The target was a helix-turn-helix protein from Actinomycetes, possibly a single domain of a longer chain. Its binding site combined helical surface with adjoining loops and carried both basic and acidic side chains. The binder was a nanobody of 115 residues, numbered here sequentially along the chain and not by an antibody scheme. Every structure and outcome described below was computed, and none was measured.

Target sequence: MVRLPLSPSEVDRGKRLGMALRRGRGARSILDTALAAGISPETLRKIETGRIATPAFPTIAAVADAIGLSLDEVWAEVREPEQRRSA

Starting nanobody: EVQLVESGGGLVQAGESLRLSCAASGSDGPPYEMGWYRQPPGKQREGVAAIHLFRPIEYAESVKGRFAISKANAKNTVYLQMNSLRPEDTAVYYCKVRRRGVDYWGQGTQVTVSS

At the outset, the nanobody's CDR1 lay against target residues G26, R28, L69 and E73. CDR2 met A20, R23, L69 and E77, while CDR3 reached D65, G68 and E73. Each mutant was made from the best design so far, the incumbent, and compared with it. Edits always refer to binder residues.

The first mutant, G101R in CDR3, was predicted to bind more weakly. The glycine had only grazed the target's S70 and E73, and with arginine there the complex could not be modelled reliably. A positive charge might seem to suit the nearby glutamate, but the position may have had little room for a side chain.

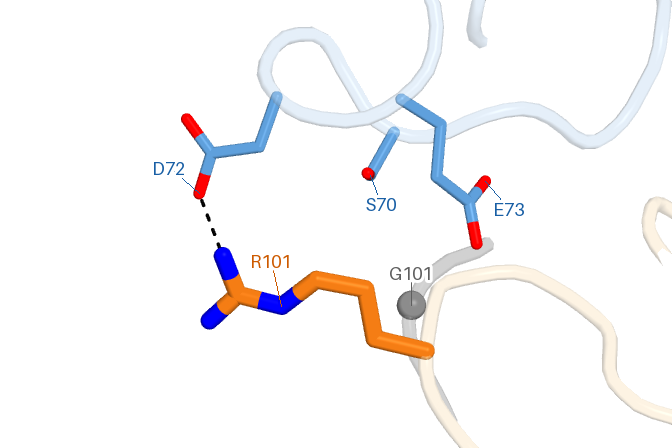
G101R near target residues S70, D72 and E73, with the old side chain in gray, the new one in orange and the target's residues in blue, as in all close-ups. In every panel, a dashed line is a polar contact in that particular model; the description keeps to bonds found in a majority of the models.

G101I, at the same position, was also predicted to be deleterious. The glancing contact with S70 and E73 again gave way to an uncertain binding mode. Since a charged and a hydrophobic replacement fared alike, glycine's small size or backbone freedom was probably what mattered.

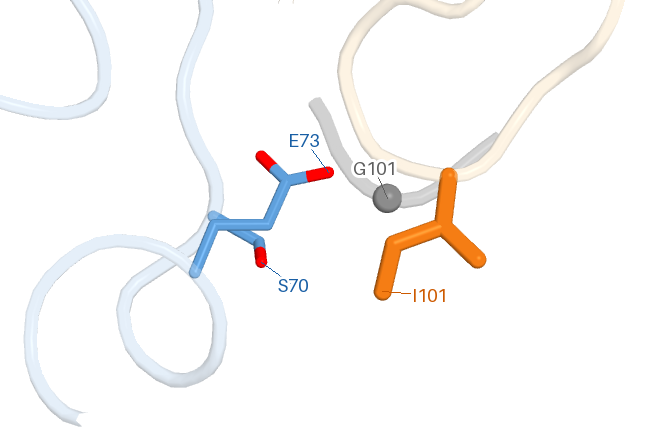
G101I beside the target's S70 and E73.

Combining L53E in CDR2 with R99S in CDR3 made predicted binding far weaker. The leucine had rested against the target's R23 and L69 and formed a backbone hydrogen bond to R23. The binder's R99 had touched G68, close to the like charge of target R28. The mutant had no dependable placement. Putting a carboxylate against L69 may have been costly, although the two edits could not be judged separately.

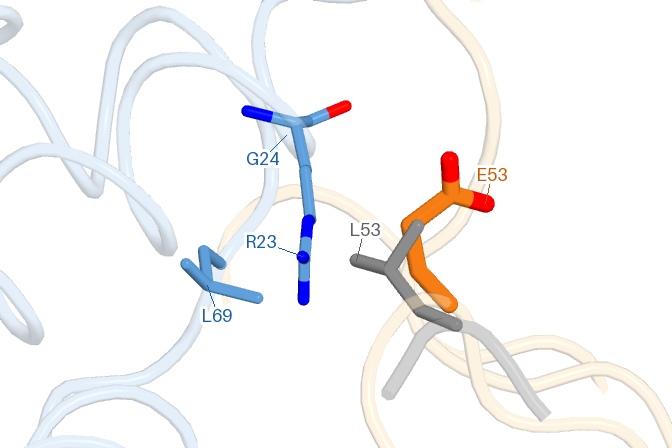
L53E with target residues R23, G24 and L69.

The CDR1 edit Y32H gave a mutant that was superior by the score, and it became the incumbent. Histidine lay against the target's L69 and E73, just as tyrosine had, so the contacts did not explain the gain. A smaller ring with polar nitrogens may simply have fitted better between a hydrophobic and an acidic neighbor.

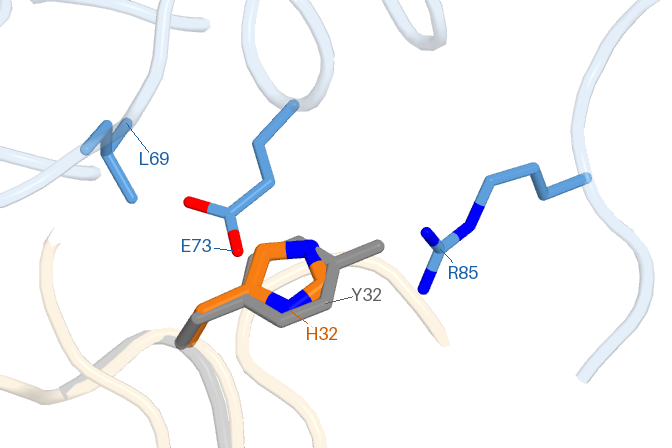
Y32H with target residues L69, E73 and R85.

Adding G29Y, also in CDR1, was predicted to be beneficial, and this edit too was carried forward. Glycine had made no consistent contact with the target. Tyrosine reached R25, R28, T33, A66 and I67, and formed a hydrogen bond to T33. An unused position thus came to bridge two stretches of the target chain. The ring plausibly suited the nonpolar surfaces of A66, I67 and the arginine stems, while its hydroxyl offered a partner for the threonine.

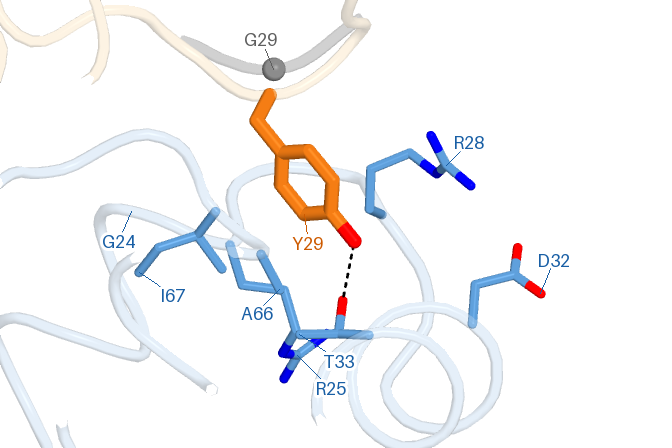
G29Y among target residues including R25, R28, T33, A66 and I67.

With R99W in CDR3, the nanobody was less likely to bind, by the model. Tryptophan kept the arginine's contact with target G68 and added I67, but CDR1 rearranged. The binder's Y29 gained hydrogen bonds to the backbone of G24 and R25, and H32 gained one to that of G24. Meanwhile Y29 lost its bond to T33, and D28 lost its packing and salt bridge with target R28. The new interactions apparently did not repay those losses.

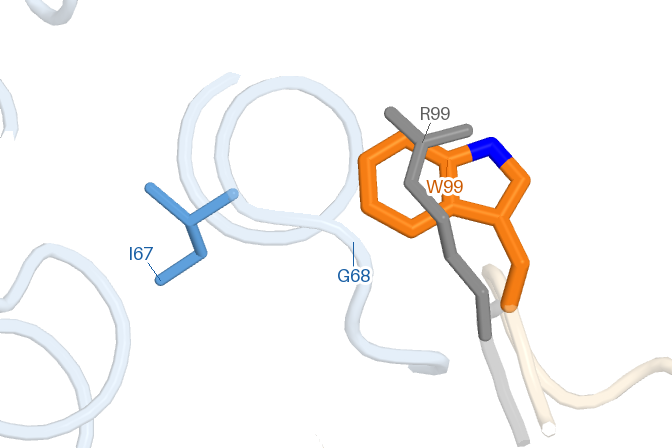
R99W next to the target's I67 and G68.

The double mutant R99I and G101R was far inferior by the score. Before the edits, R99 had touched target G68 and G101 had lain at the margin of S70 and E73. Afterwards, no trustworthy arrangement emerged. G101R had already been unfavorable alone in the starting design, so the loss could not be assigned to the isoleucine.

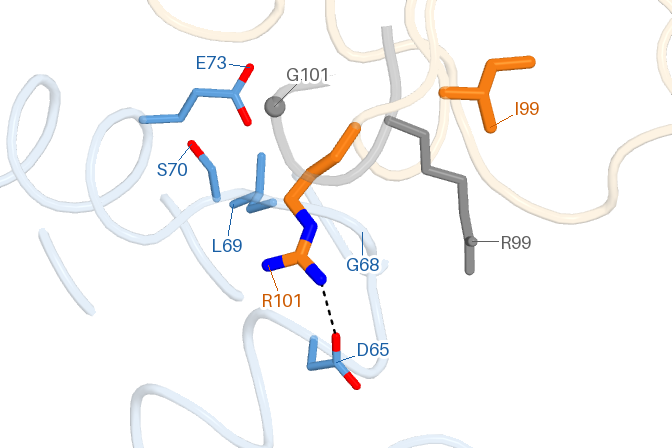
R99I and G101R with target residues D65, G68, L69, S70 and E73.

Y29F removed only a hydroxyl group, and predicted binding was much weaker. Phenylalanine still met the target's R28 and I67, but lost R25, A66 and T33, along with the hydrogen bond. Elsewhere in the loop, D28 let go of target R28 and P30 left G24. H32 instead lay against G24 and bonded to the backbone of G24 and I67. The hydroxyl therefore seemed to anchor the ring and, through it, the arrangement of CDR1.

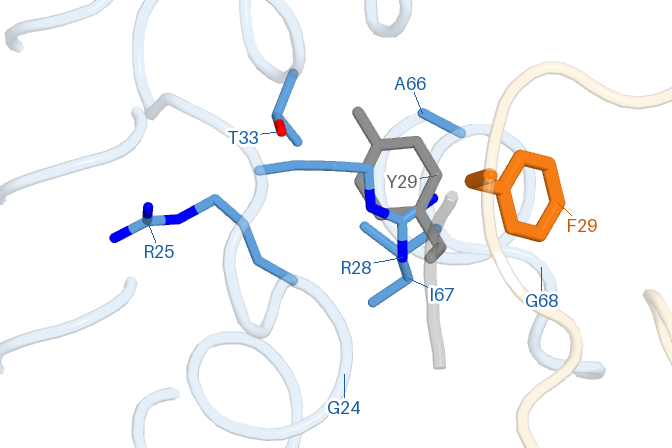
Y29F among target residues including R25, R28, T33, A66 and I67.

The CDR2 mutant L53Y was predicted to bind far more weakly. Leucine's fit against the target's R23 and L69, and its backbone bond to R23, gave way to a complex that the model could not settle. A long, rigid ring may have been too large for that space.

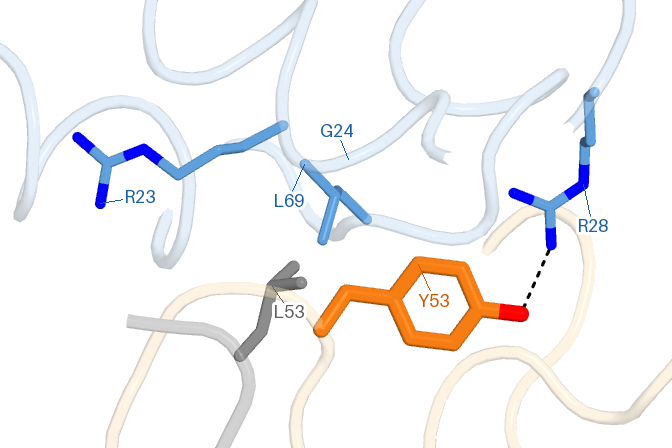
L53Y with target residues R23, G24, R28 and L69.

Reversing a CDR3 charge with R98E was predicted to be deleterious. R98 had formed a salt bridge with target E73 in the starting design, but only brushed it in the incumbent. The glutamate placed a negative charge close to E73, and repulsion was the likely cost. Even a peripheral residue could thus matter through its charge.

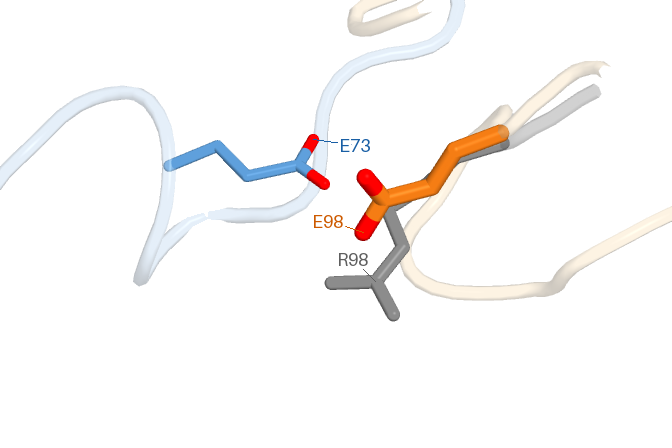
R98E near the target's E73.

Y29V left the nanobody much less likely to bind, by the model. Of the tyrosine's partners on the target, valine retained only I67. The loop responded as it had to phenylalanine: D28 lost R28, P30 lost G24, and H32 bonded to the backbone of G24 and I67. A short hydrophobic side chain apparently supplied neither the reach nor the polar tip needed to engage T33.

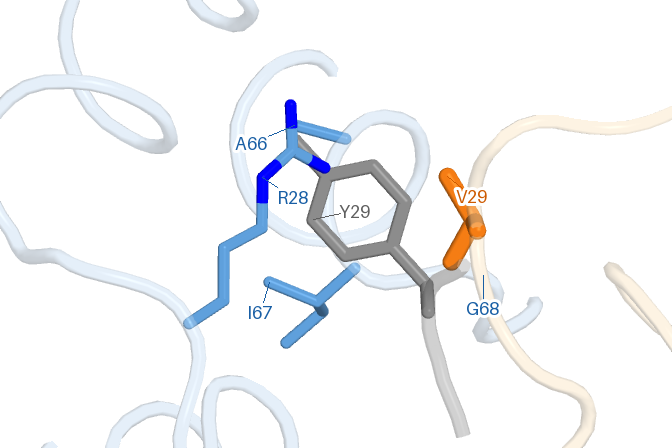
Y29V with target residues R28, A66, I67 and G68, the old binder laid onto the new pose.

Predicted binding was far weaker for F54Y in CDR2. Phenylalanine had nestled among the target's A20, R23, L69 and E77, whereas the tyrosine mutant could not be positioned with any certainty. The hydroxyl that served position 29 may here have lacked either room or a hydrogen-bonding partner.

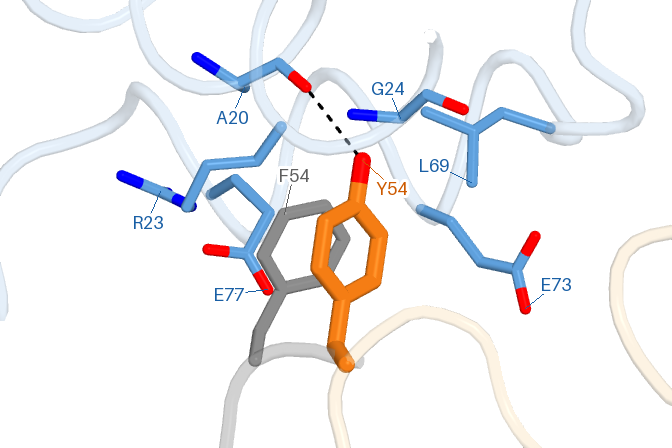
F54Y among target residues including A20, R23, L69 and E77.

The conservative edit L53I was far inferior by the score. Isoleucine preserved the contacts with target R23 and L69 and the backbone bond to R23, so the local contacts offered no explanation. The differences lay in CDR1, where D28 no longer rested on target R28, and Y29 lost R25 and its bond to T33. H32 turned to G24 and the backbone of I67. Branching nearer the backbone may have shifted the nanobody's seating, which would suggest that leucine's exact shape mattered.

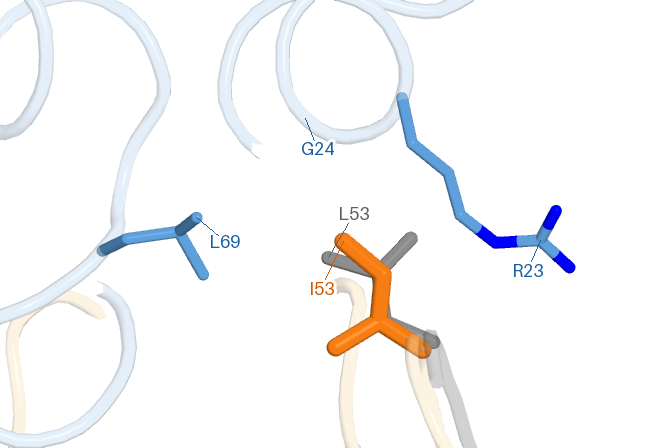
L53I with target residues R23, G24 and L69.

F54R was predicted to be strongly deleterious. The ring's contacts with target A20, R23, L69 and E77 were replaced by no credible binding mode. Although arginine could in principle pair with E77, it also brought a like charge toward R23. Together with the tyrosine mutant, this suggested a preference for a wholly nonpolar ring.

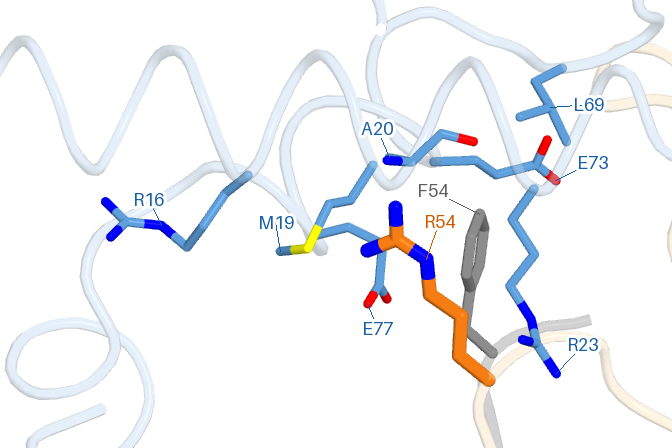
F54R among target residues including A20, R23, L69 and E77, the mutant laid onto the earlier design's pose.

The mutant carrying P30R in CDR1 was predicted to bind much more weakly. Proline had lain against the target's G24 and G26, where the absence of side chains allows a close approach. Arginine gave up those contacts and sat near the positive charge of R23. Repulsion and the loss of proline's rigidity could both have contributed.

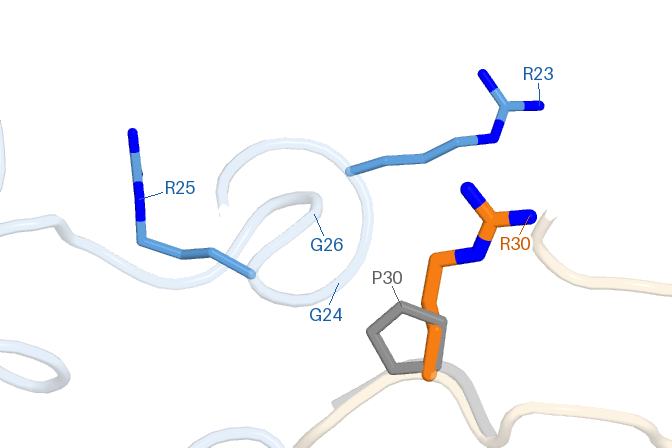
P30R with target residues R23, G24, R25 and G26.

After R55V in CDR2, binding was far less likely, by the model. The arginine had formed a salt bridge with target E77, which a short, uncharged valine could not reproduce. The mutant's placement was unresolved, consistent with that ion pair helping to hold CDR2 on the target.

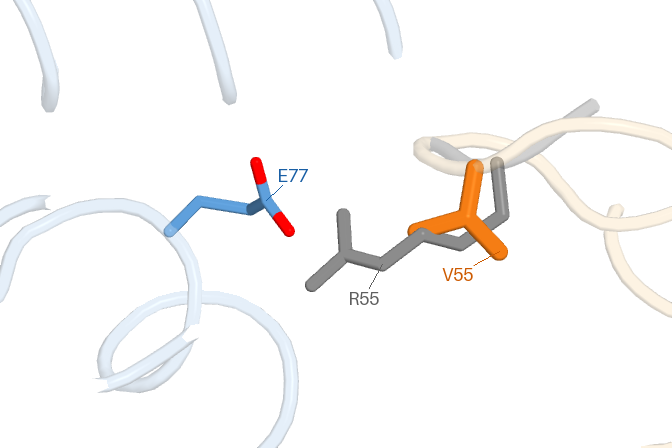
R55V near the target's E77.

Y29L together with G101I gave much weaker predicted binding and no reliable model of the complex. The pair removed both the tyrosine that bonded to target T33 and the glycine bordering S70 and E73. G101I had been unfavorable alone, as had other nonpolar replacements of Y29, so either edit could have been responsible.

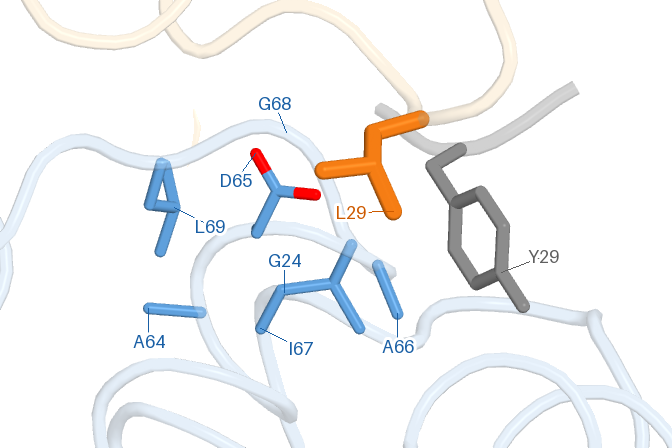
Y29L with target residues including G24, A66, I67 and G68, the mutant laid onto the earlier design's pose.

The pairing of F54H and R99Y was likewise far inferior by the score. F54 had filled the space between the target's A20, R23, L69 and E77, and R99 had touched G68. The mutant's contacts could not be established. A more polar ring at 54 was a plausible liability given the other replacements there, but neither edit was tested alone.

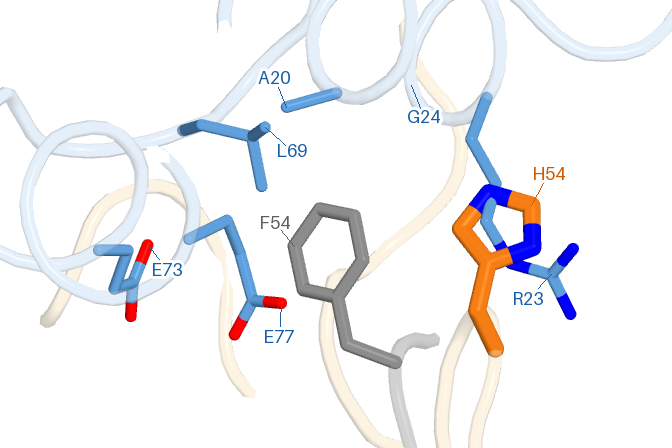
F54H among target residues including A20, R23, L69 and E77, the mutant laid onto the earlier design's pose.

P31F in CDR1 with R100K in CDR3 was predicted to bind more tightly, and both edits entered the incumbent. Neither proline nor phenylalanine at 31 made lasting contact with the target. Lysine kept the arginine's packing against D65 and G68, its salt bridge with D65 and its backbone-to-backbone bond with G68, but lost a hydrogen bond to the backbone of D65. These contacts did not account for the improvement, and neither edit could be credited individually.

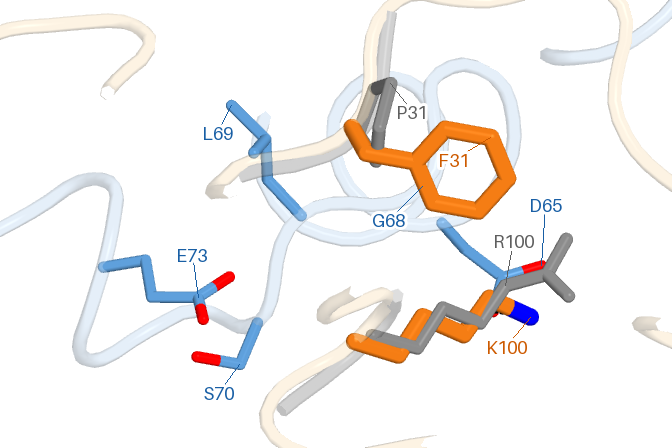
P31F and R100K, with target residues D65, G68, L69, S70 and E73.

That mutant was the best design overall. It carried G29Y, P31F, Y32H and R100K, was far superior to the starting nanobody by the score, and had a confidently predicted interface.

Final nanobody: EVQLVESGGGLVQAGESLRLSCAASGSDYPFHEMGWYRQPPGKQREGVAAIHLFRPIEYAESVKGRFAISKANAKNTVYLQMNSLRPEDTAVYYCKVRRKGVDYWGQGTQVTVSS

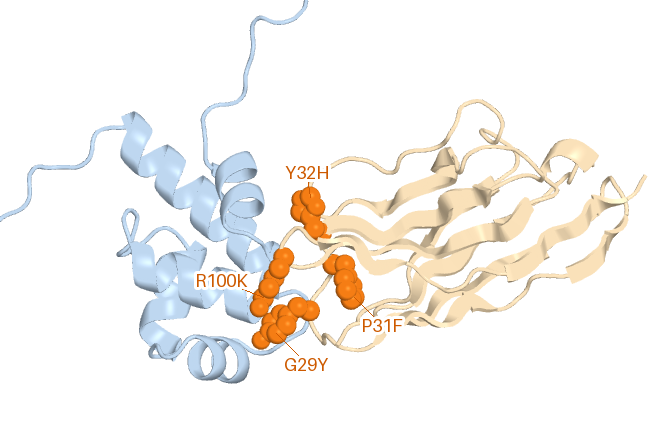
The whole final complex, with the target in pale blue, the binder in pale orange and the side chains that differ from the start as orange spheres.

For this target, the predictions favored an interface shared among all three CDRs. In CDR1, they favored a tyrosine at 29 that reached T33 while lying against R25, R28, A66 and I67. It was flanked by an acidic D28 paired with target R28 and a proline at 30 against G24 and G26, and histidine was preferred to tyrosine at 32. In CDR2, they favored leucine at 53 and phenylalanine at 54 over the target's R23 and L69, with arginine at 55 to meet E77. In CDR3, the best design kept a basic residue at 100 for D65, arginine at 99 against G68, and glycine at 101, whose backbone bonded to E73 in the final model.

The predictions disfavored like charges near the target's R23 or E73, tryptophan at 99, and bulky side chains at 101. They also argued against seemingly conservative edits at 29, 53 and 54, where a single hydroxyl or a shifted branch point greatly weakened predicted binding.